Biochemist: The target is the bifunctional 3-demethylubiquinone-9 3-methyltransferase/2-octaprenyl-6-hydroxy phenol methylase from Bacillota: MSFNCPYFIDEFTQFVQSLKVKTALEVGYGSGELVEALHQAGIEAEGIDKSTELSNNKQAEYLYNVPWEDFIPTKKYDLVYSSGVIEHYLFSSEMNEFLKKITSFSKKYILTIAPNKNCIAYMNAKAKTTAPWKDELDFTPESLATIHDLAGLTVKQSGAMAAEWPRRFGPEPSEPYLVYCLAAASKATPKTAK

The starting nanobody, numbered sequentially along its chain, is: QVQLQESGGGLVQAGGSLRLSCAASGNSRSLRFLGWYRQAPGKEREFVAAIRLSGKTDYADSVKGRFTISRDNAKNTVYLQMNSLKPEDTAVYYCASISSGYWGQGTQVTVSS

Here is the predicted structure of the unmutated complex.
Amino acid sequence: MSFNCPYFIDEFTQFVQSLKVKTALEVGYGSGELVEALHQAGIEAEGIDKSTELSNNKQAEYLYNVPWEDFIPTKKYDLVYSSGVIEHYLFSSEMNEFLKKITSFSKKYILTIAPNKNCIAYMNAKAKTTAPWKDELDFTPESLATIHDLAGLTVKQSGAMAAEWPRRFGPEPSEPYLVYCLAAASKATPKTAK
Amino acid sequence: QVQLQESGGGLVQAGGSLRLSCAASGNSRSLRFLGWYRQAPGKEREFVAAIRLSGKTDYADSVKGRFTISRDNAKNTVYLQMNSLKPEDTAVYYCASISSGYWGQGTQVTVSS
Repeated sequence: MSFNCPYFIDEFTQFVQSLKVKTALEVGYGSGELVEALHQAGIEAEGIDKSTELSNNKQAEYLYNVPWEDFIPTKKYDLVYSSGVIEHYLFSSEMNEFLKKITSFSKKYILTIAPNKNCIAYMNAKAKTTAPWKDELDFTPESLATIHDLAGLTVKQSGAMAAEWPRRFGPEPSEPYLVYCLAAASKATPKTAK
Repeated sequence: QVQLQESGGGLVQAGGSLRLSCAASGNSRSLRFLGWYRQAPGKEREFVAAIRLSGKTDYADSVKGRFTISRDNAKNTVYLQMNSLKPEDTAVYYCASISSGYWGQGTQVTVSS
């Protein structure tokens, strides 16, 4: 499940700005709010998603209705990022294919963002639901970084984000809702194989 | 459903020209970002040129100055004018809806030396 609130959008935008990138691609843009925010910050951002049901701007020229498996980019991007995607790949081979494919879209950085296993408010809400996200993977900063390292990427930074967001799941204080991993696209496949 | 129909491929001598056409149909989102890709035998499919509904274009470095992409929005048709052709341009050329990930069947372009 992808959640975007104003404080996270600002936090994410500032984080990306600190990377000094000019182009970005979001894999699984959902509502499109992160792509829009990067546009407002002067970054040339585009997005791909297999579904447009959640999109706030179905007419945006920079948001594409295509699954990542089928996407062949017109350029490589300084940053390729995803939020709310990697936790869906329950098997290591699927997760590795995902990371390999999206790394092929990047010339500098990969950023993945996923729910934090240490966020008790989120984990309690997850345990109570019958919705499809009940079975999604959960990560710590360390486990997410390990996955990227094992995929052959050079991990630059990992940590937590969205400290104020857990209140959407319950009133109790909790660890931040999200974890992230920033990696360099080192040893990435030079071309998309056909 | 998105449908892409290429035409205009053929055999041409080096230095010559060809114009490819792609008749496109589908929902409005699928027609917003159209382009051409190519695949030579034994090589990966690669980007050639793309054009947005607005008329903005992008080109691969290898074809800049020689190829021109254009579109007729009334006909939903995309054109690739290929000038100063080289043997390295020999490939199957695919029209694509970049915004929806659909491909045409491809048209062969062969450039003889």

Structural biologist: Every structure and outcome here is a computed prediction, not a laboratory measurement.

Biochemist: What does F33Y+S99R do in the first round?

Structural biologist: The binder's Phe33, in CDR1, rests against target Tyr64 and Thr74, while Ser99 in CDR3 shares a backbone hydrogen bond with target Asn65. Computed binding goes down sharply. No reliable pose emerges, and either larger side chain could be responsible.

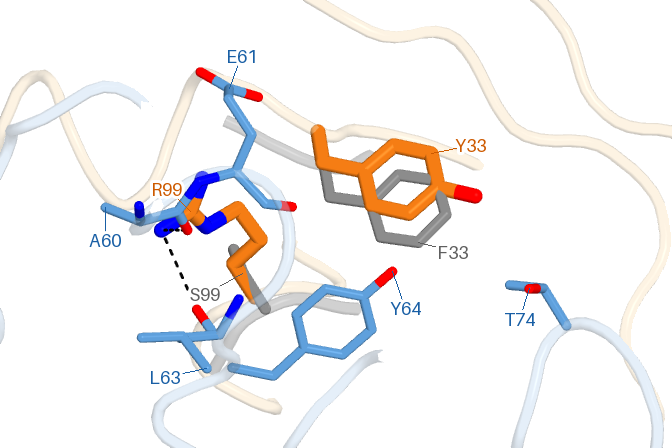
F33Y+S99R is shown with old side chains in gray, new ones in orange, and target residues, including Tyr64 and Thr74, in blue. Only one of the repeated predictions is pictured each time, with dashes for its possible hydrogen bonds; some don't hold up in repeat predictions, and the text doesn't count them.

Biochemist: What about F33H+I98P?

Structural biologist: This changes Phe33 along with CDR3's Ile98, which also touches target Thr74. The pair ranks worse than the start, and its placement is uncertain. Histidine is more polar and proline restricts the backbone, but their effects can't be separated.

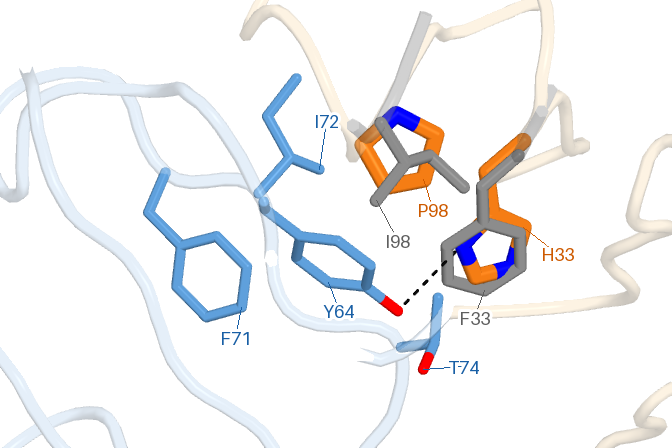
F33H+I98P appears with target Tyr64, Phe71, Ile72 and Thr74.

Biochemist: And R29G?

Structural biologist: Arg29 in CDR1 only grazes target Thr52, Lys58 and Asn65. Computed binding is essentially unchanged, so the start remains the incumbent. Glycine makes no lasting contact, suggesting that the arginine contributes little.

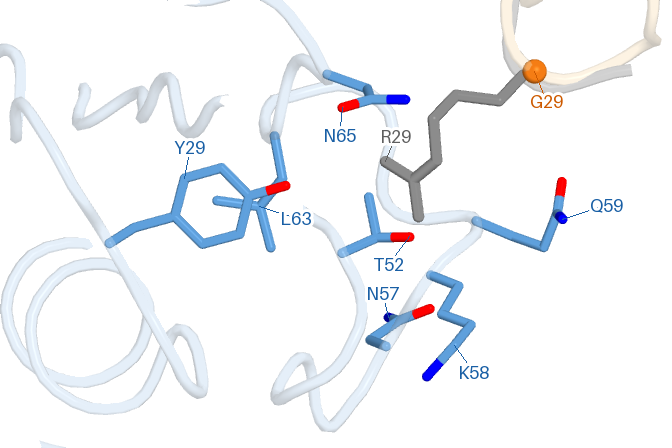
R29G is drawn with target residues including Thr52, Lys58 and Asn65.

Biochemist: How does R29F+F33H fare?

Structural biologist: It replaces that lightly engaged arginine and the CDR1 ring lying against target Tyr64 and Thr74. The variant is expected to be a weaker binder, with no dependable pose. Both variants containing His33 rank worse, which casts suspicion on it, though neither isolates it.

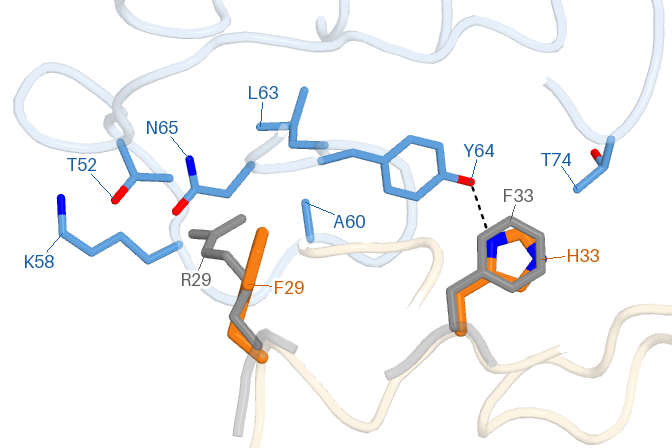
R29F+F33H appears with target residues including Lys58, Tyr64, Asn65 and Thr74.

Biochemist: What happens with S100K?

Structural biologist: Ser100 in CDR3 brushes target Asn65 and Val66. The replacement ranks about the same and isn't kept. The lysine lies against Asn65 and hydrogen-bonds to it. Elsewhere, binder Arg32 meets target Ala60, and binder Lys56 forms a salt bridge with target Glu44. These gains may merely repay the cost of taking flexible, charged groups out of water.

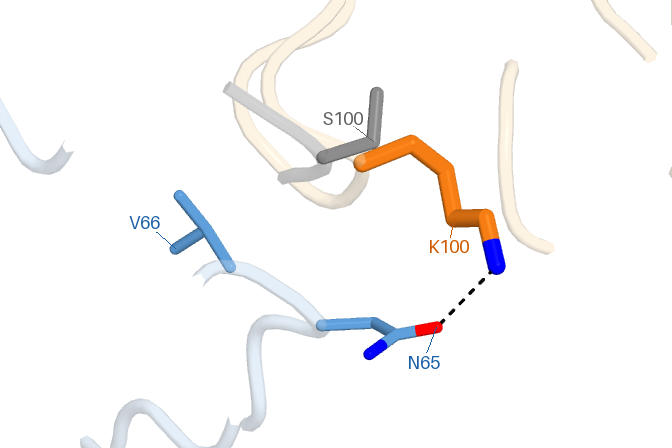
S100K is shown with target Asn65 and Val66.

Biochemist: What about F33W alone?

Structural biologist: This enlarges the binder's ring beside target Tyr64 and Thr74, and is computed to be strongly unfavorable. The new contacts can't be assigned, but the indole may be too bulky for the space.

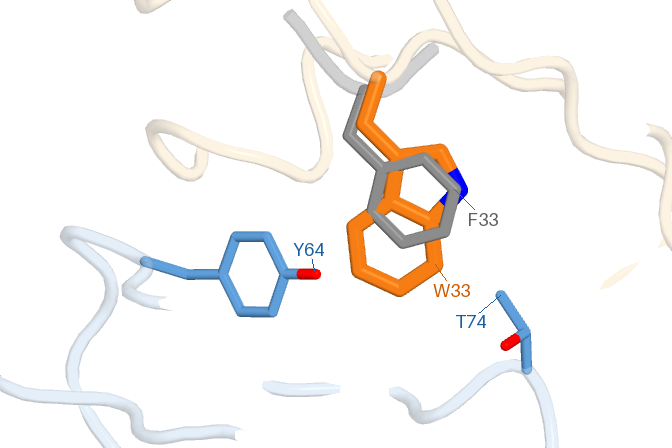
F33W is drawn with target Tyr64 and Thr74.

Biochemist: And R52Y?

Structural biologist: Arg52 in CDR2 forms a salt bridge with target Glu46, lies against Glu61, and hydrogen-bonds to the Glu61 backbone and to Tyr64. Computed binding goes far down, leaving no clear pose. Tyrosine lacks the positive charge and probably can't reproduce that network on an acidic patch.

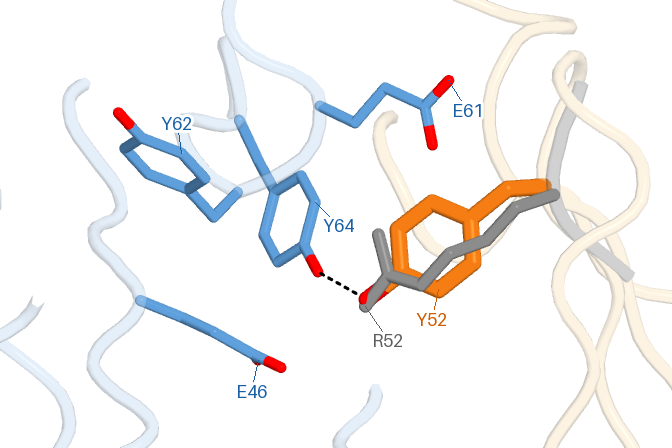
R52Y appears with target Glu46, Glu61, Tyr62 and Tyr64.

Biochemist: What does A50R do?

Structural biologist: Ala50 in CDR2 just reaches target Thr74. The variant ranks far worse and can't be placed reliably. A long, charged side chain may not fit where the methyl group sits.

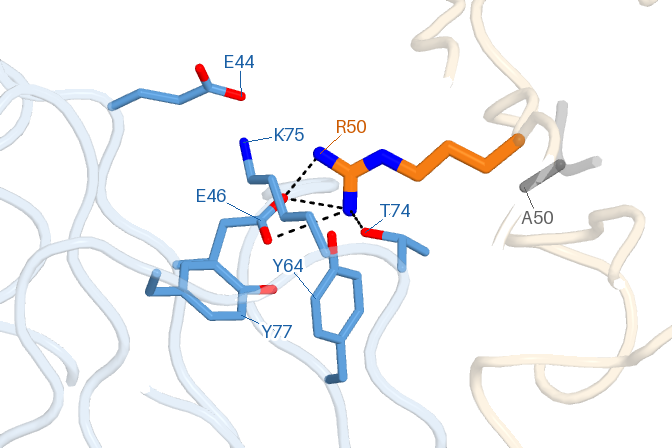
A50R is shown with target residues including Glu46, Thr74 and Lys75.

Biochemist: How does the round with S100A+Y102N go?

Structural biologist: Both sit in CDR3, where Ser100 skims target Asn65 and Val66 and Tyr102 has no persistent partner on the target. Computed binding goes up, making this the incumbent. Ala100 grazes Asn65, and Asn102 stays unengaged. Binder Lys56 gains the salt bridge to target Glu44, but that also appears with S100K without benefit. The contacts don't explain the gain, and neither replacement can take sole credit.

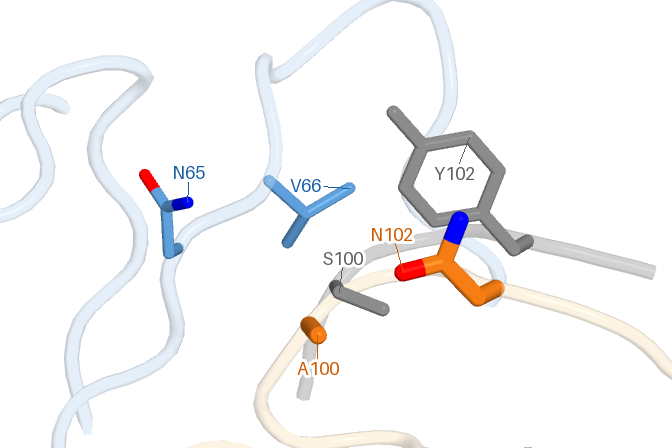
S100A+Y102N is drawn with target Asn65 and Val66.

Biochemist: On that background, what does F33I do?

Structural biologist: It swaps the binder's ring against target Tyr64 and Thr74 for a branched aliphatic group. The result is expected to be a much weaker binder, and no trustworthy pose emerges. Hydrophobicity alone seems insufficient, and branching near the backbone may fit poorly.

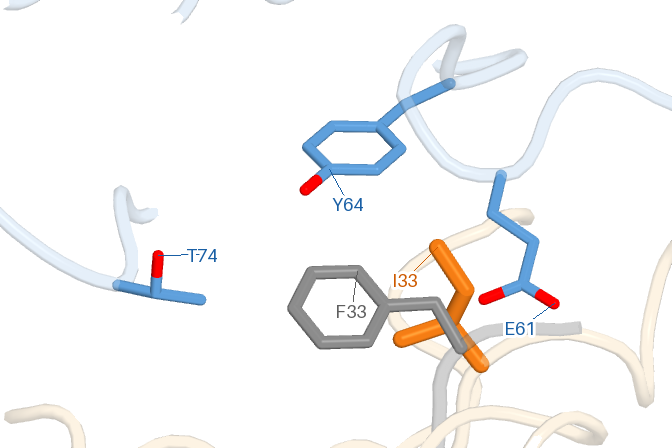
F33I appears with target Glu61, Tyr64 and Thr74.

Biochemist: And F33A?

Structural biologist: This trims the same side chain, again touching target Tyr64 and Thr74, to a methyl group. Computed binding goes up greatly, and F33A joins the incumbent. Ala33 only brushes target Glu61 and Tyr64, but the backbones of CDR2's Leu53 and Ser54 now hydrogen-bond to Glu61. Binder Arg52 loses its bond to the Glu61 backbone and comes near the like-charged target Lys75. A very small residue probably lets CDR2 settle against the target, which would fit the lack of any gain among variants with larger replacements here.

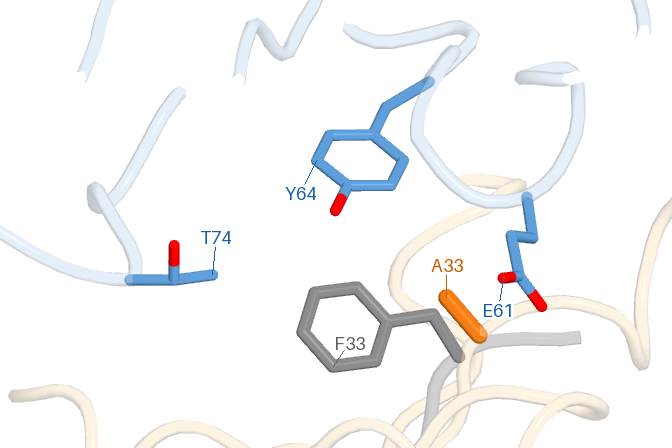
F33A is shown with target Glu61, Tyr64 and Thr74.

Biochemist: What about S54D?

Structural biologist: Ser54 in CDR2 hydrogen-bonds to target Glu61 through both backbone and side chain. The replacement is computed to be highly unfavorable. The pose is uncertain, but aspartate removes a hydroxyl donor and would probably repel the glutamate.

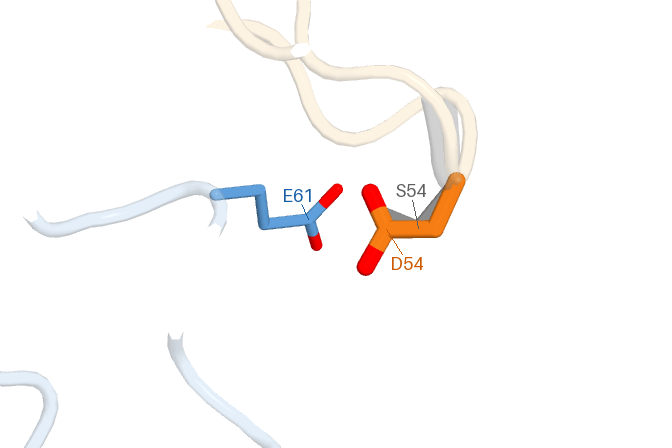
S54D is laid onto the earlier design's pose, with target Glu61 drawn.

Biochemist: How does R52L fare?

Structural biologist: In the incumbent, Arg52 pairs with target Glu46, hydrogen-bonds to Tyr64 and lies along Glu61 and Tyr62, near Lys75. Leucine ranks far worse, with no settled placement. As with tyrosine, the likely lesson is that packing can't substitute for arginine's charge and hydrogen bonds.

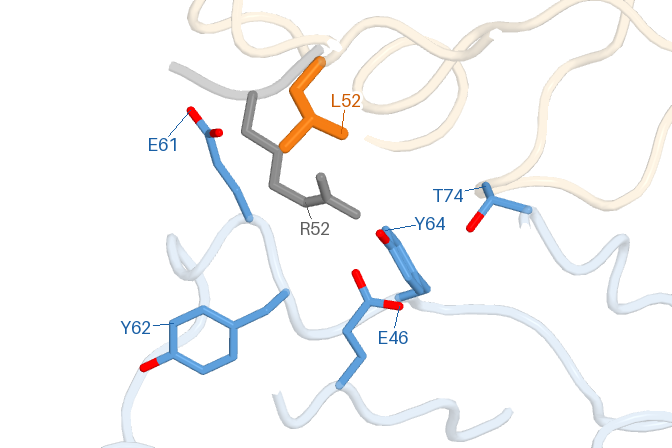
R52L appears with target residues including Glu46, Glu61, Tyr62 and Tyr64.

Biochemist: What happens with S99A?

Structural biologist: Ser99 in CDR3 bonds backbone to backbone with target Asn65. Computed binding goes down steeply. Ala99 keeps that hydrogen bond, so the contacts don't account for the drop. Perhaps the serine hydroxyl helps shape the loop.

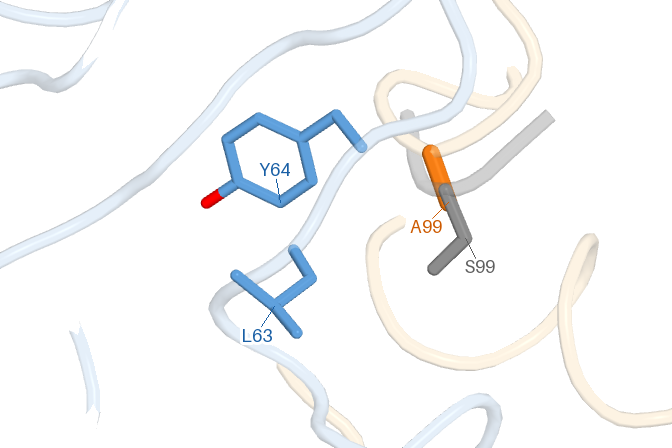
S99A is drawn with target Leu63 and Tyr64.

Biochemist: And A33N+D58R?

Structural biologist: Binder Ala33 lightly touches target Glu61 and Tyr64. Asp58 in CDR2 forms a salt bridge with target Lys75, while sitting near the like-charged Glu44 and Glu46. The pair is expected to make a far weaker binder, and its contacts can't be resolved. Added bulk at position 33, the charge reversal at 58, or both could be responsible.

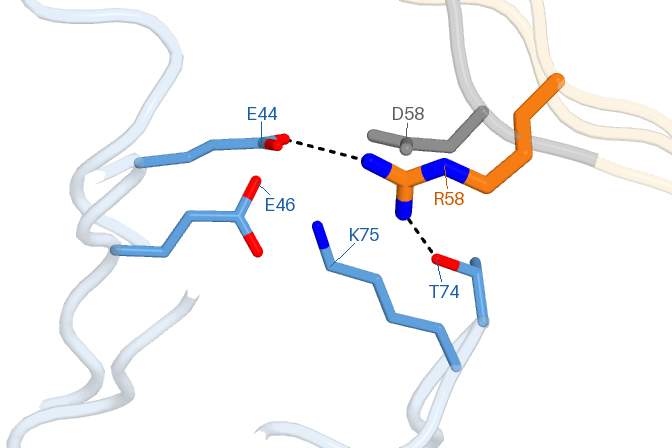
D58R is shown with target Glu44, Glu46, Thr74 and Lys75.

Biochemist: What does D58Y do alone?

Structural biologist: It replaces the binder's partner for target Lys75, removing a negative charge near Glu44 and Glu46. This ranks much worse and gives no convincing pose. The salt bridge may outweigh the nearby repulsion, or the ring may simply be too large.

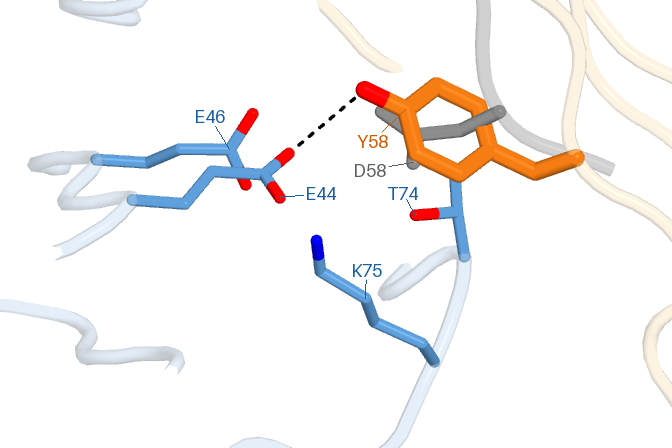
D58Y appears with target Glu44, Glu46, Thr74 and Lys75.

Biochemist: What about R32L?

Structural biologist: In the incumbent, Arg32 of CDR1 leans on target Ala60 and Glu61. The replacement is computed to be favorable and is kept. Leucine touches the same residues, so the contacts alone offer no explanation. It may provide that packing at a lower cost in lost flexibility and hydration.

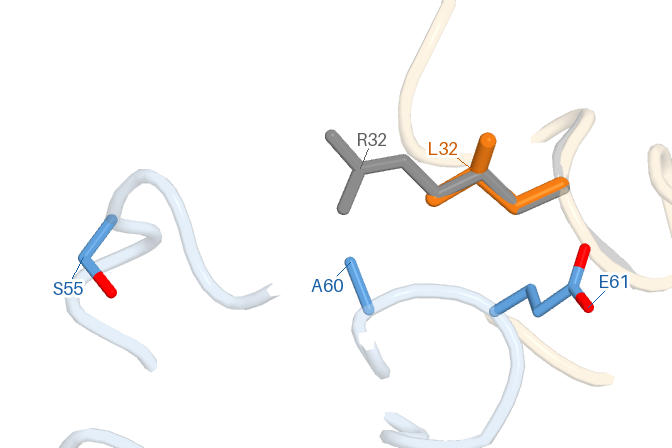
R32L is drawn with target Ser55, Ala60 and Glu61.

Biochemist: Which design comes out best overall?

Structural biologist: The one carrying R32L+F33A+S100A+Y102N, which ranks far better than the start and has a confidently predicted interface: QVQLQESGGGLVQAGGSLRLSCAASGNSRSLLALGWYRQAPGKEREFVAAIRLSGKTDYADSVKGRFTISRDNAKNTVYLQMNSLKPEDTAVYYCASISAGNWGQGTQVTVSS

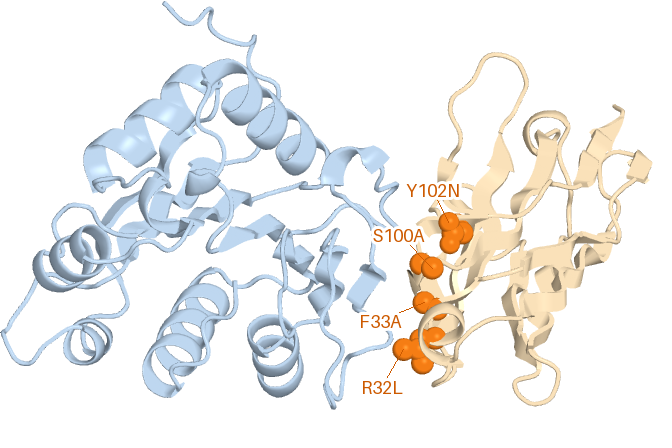
The whole final complex shows the target in pale blue and the binder in pale orange, with side chains that differ from the start as orange spheres.

Biochemist: So what does this target want from a binder?

Structural biologist: The predictions favor a polar CDR2 matched to the target's charges. Binder Arg52 pairs with target Glu46, Lys56 with Glu44, and Asp58 with Lys75, while Ser54 and the Leu53 backbone hydrogen-bond to target Glu61. In CDR1, they favor a tiny alanine at position 33 and a nonpolar leucine at 32. In CDR3, they favor keeping Ser99 beside target Asn65, with Ala100 and Asn102 supported only as a pair.

Framework residues Tyr37, Arg45 and Trp103 gather around target Ile72, binder Phe47 covers target Thr74, and binder Ile98 meets target Tyr64, though no round isolates their contributions.

The predictions argue against bulky residues at binder position 33, arginine at 50, leucine or tyrosine at 52, an acid at 54 and tyrosine at 58. Overall, they favor preserving CDR2's hydrogen bonds and salt bridges and leaving it room to reach the target.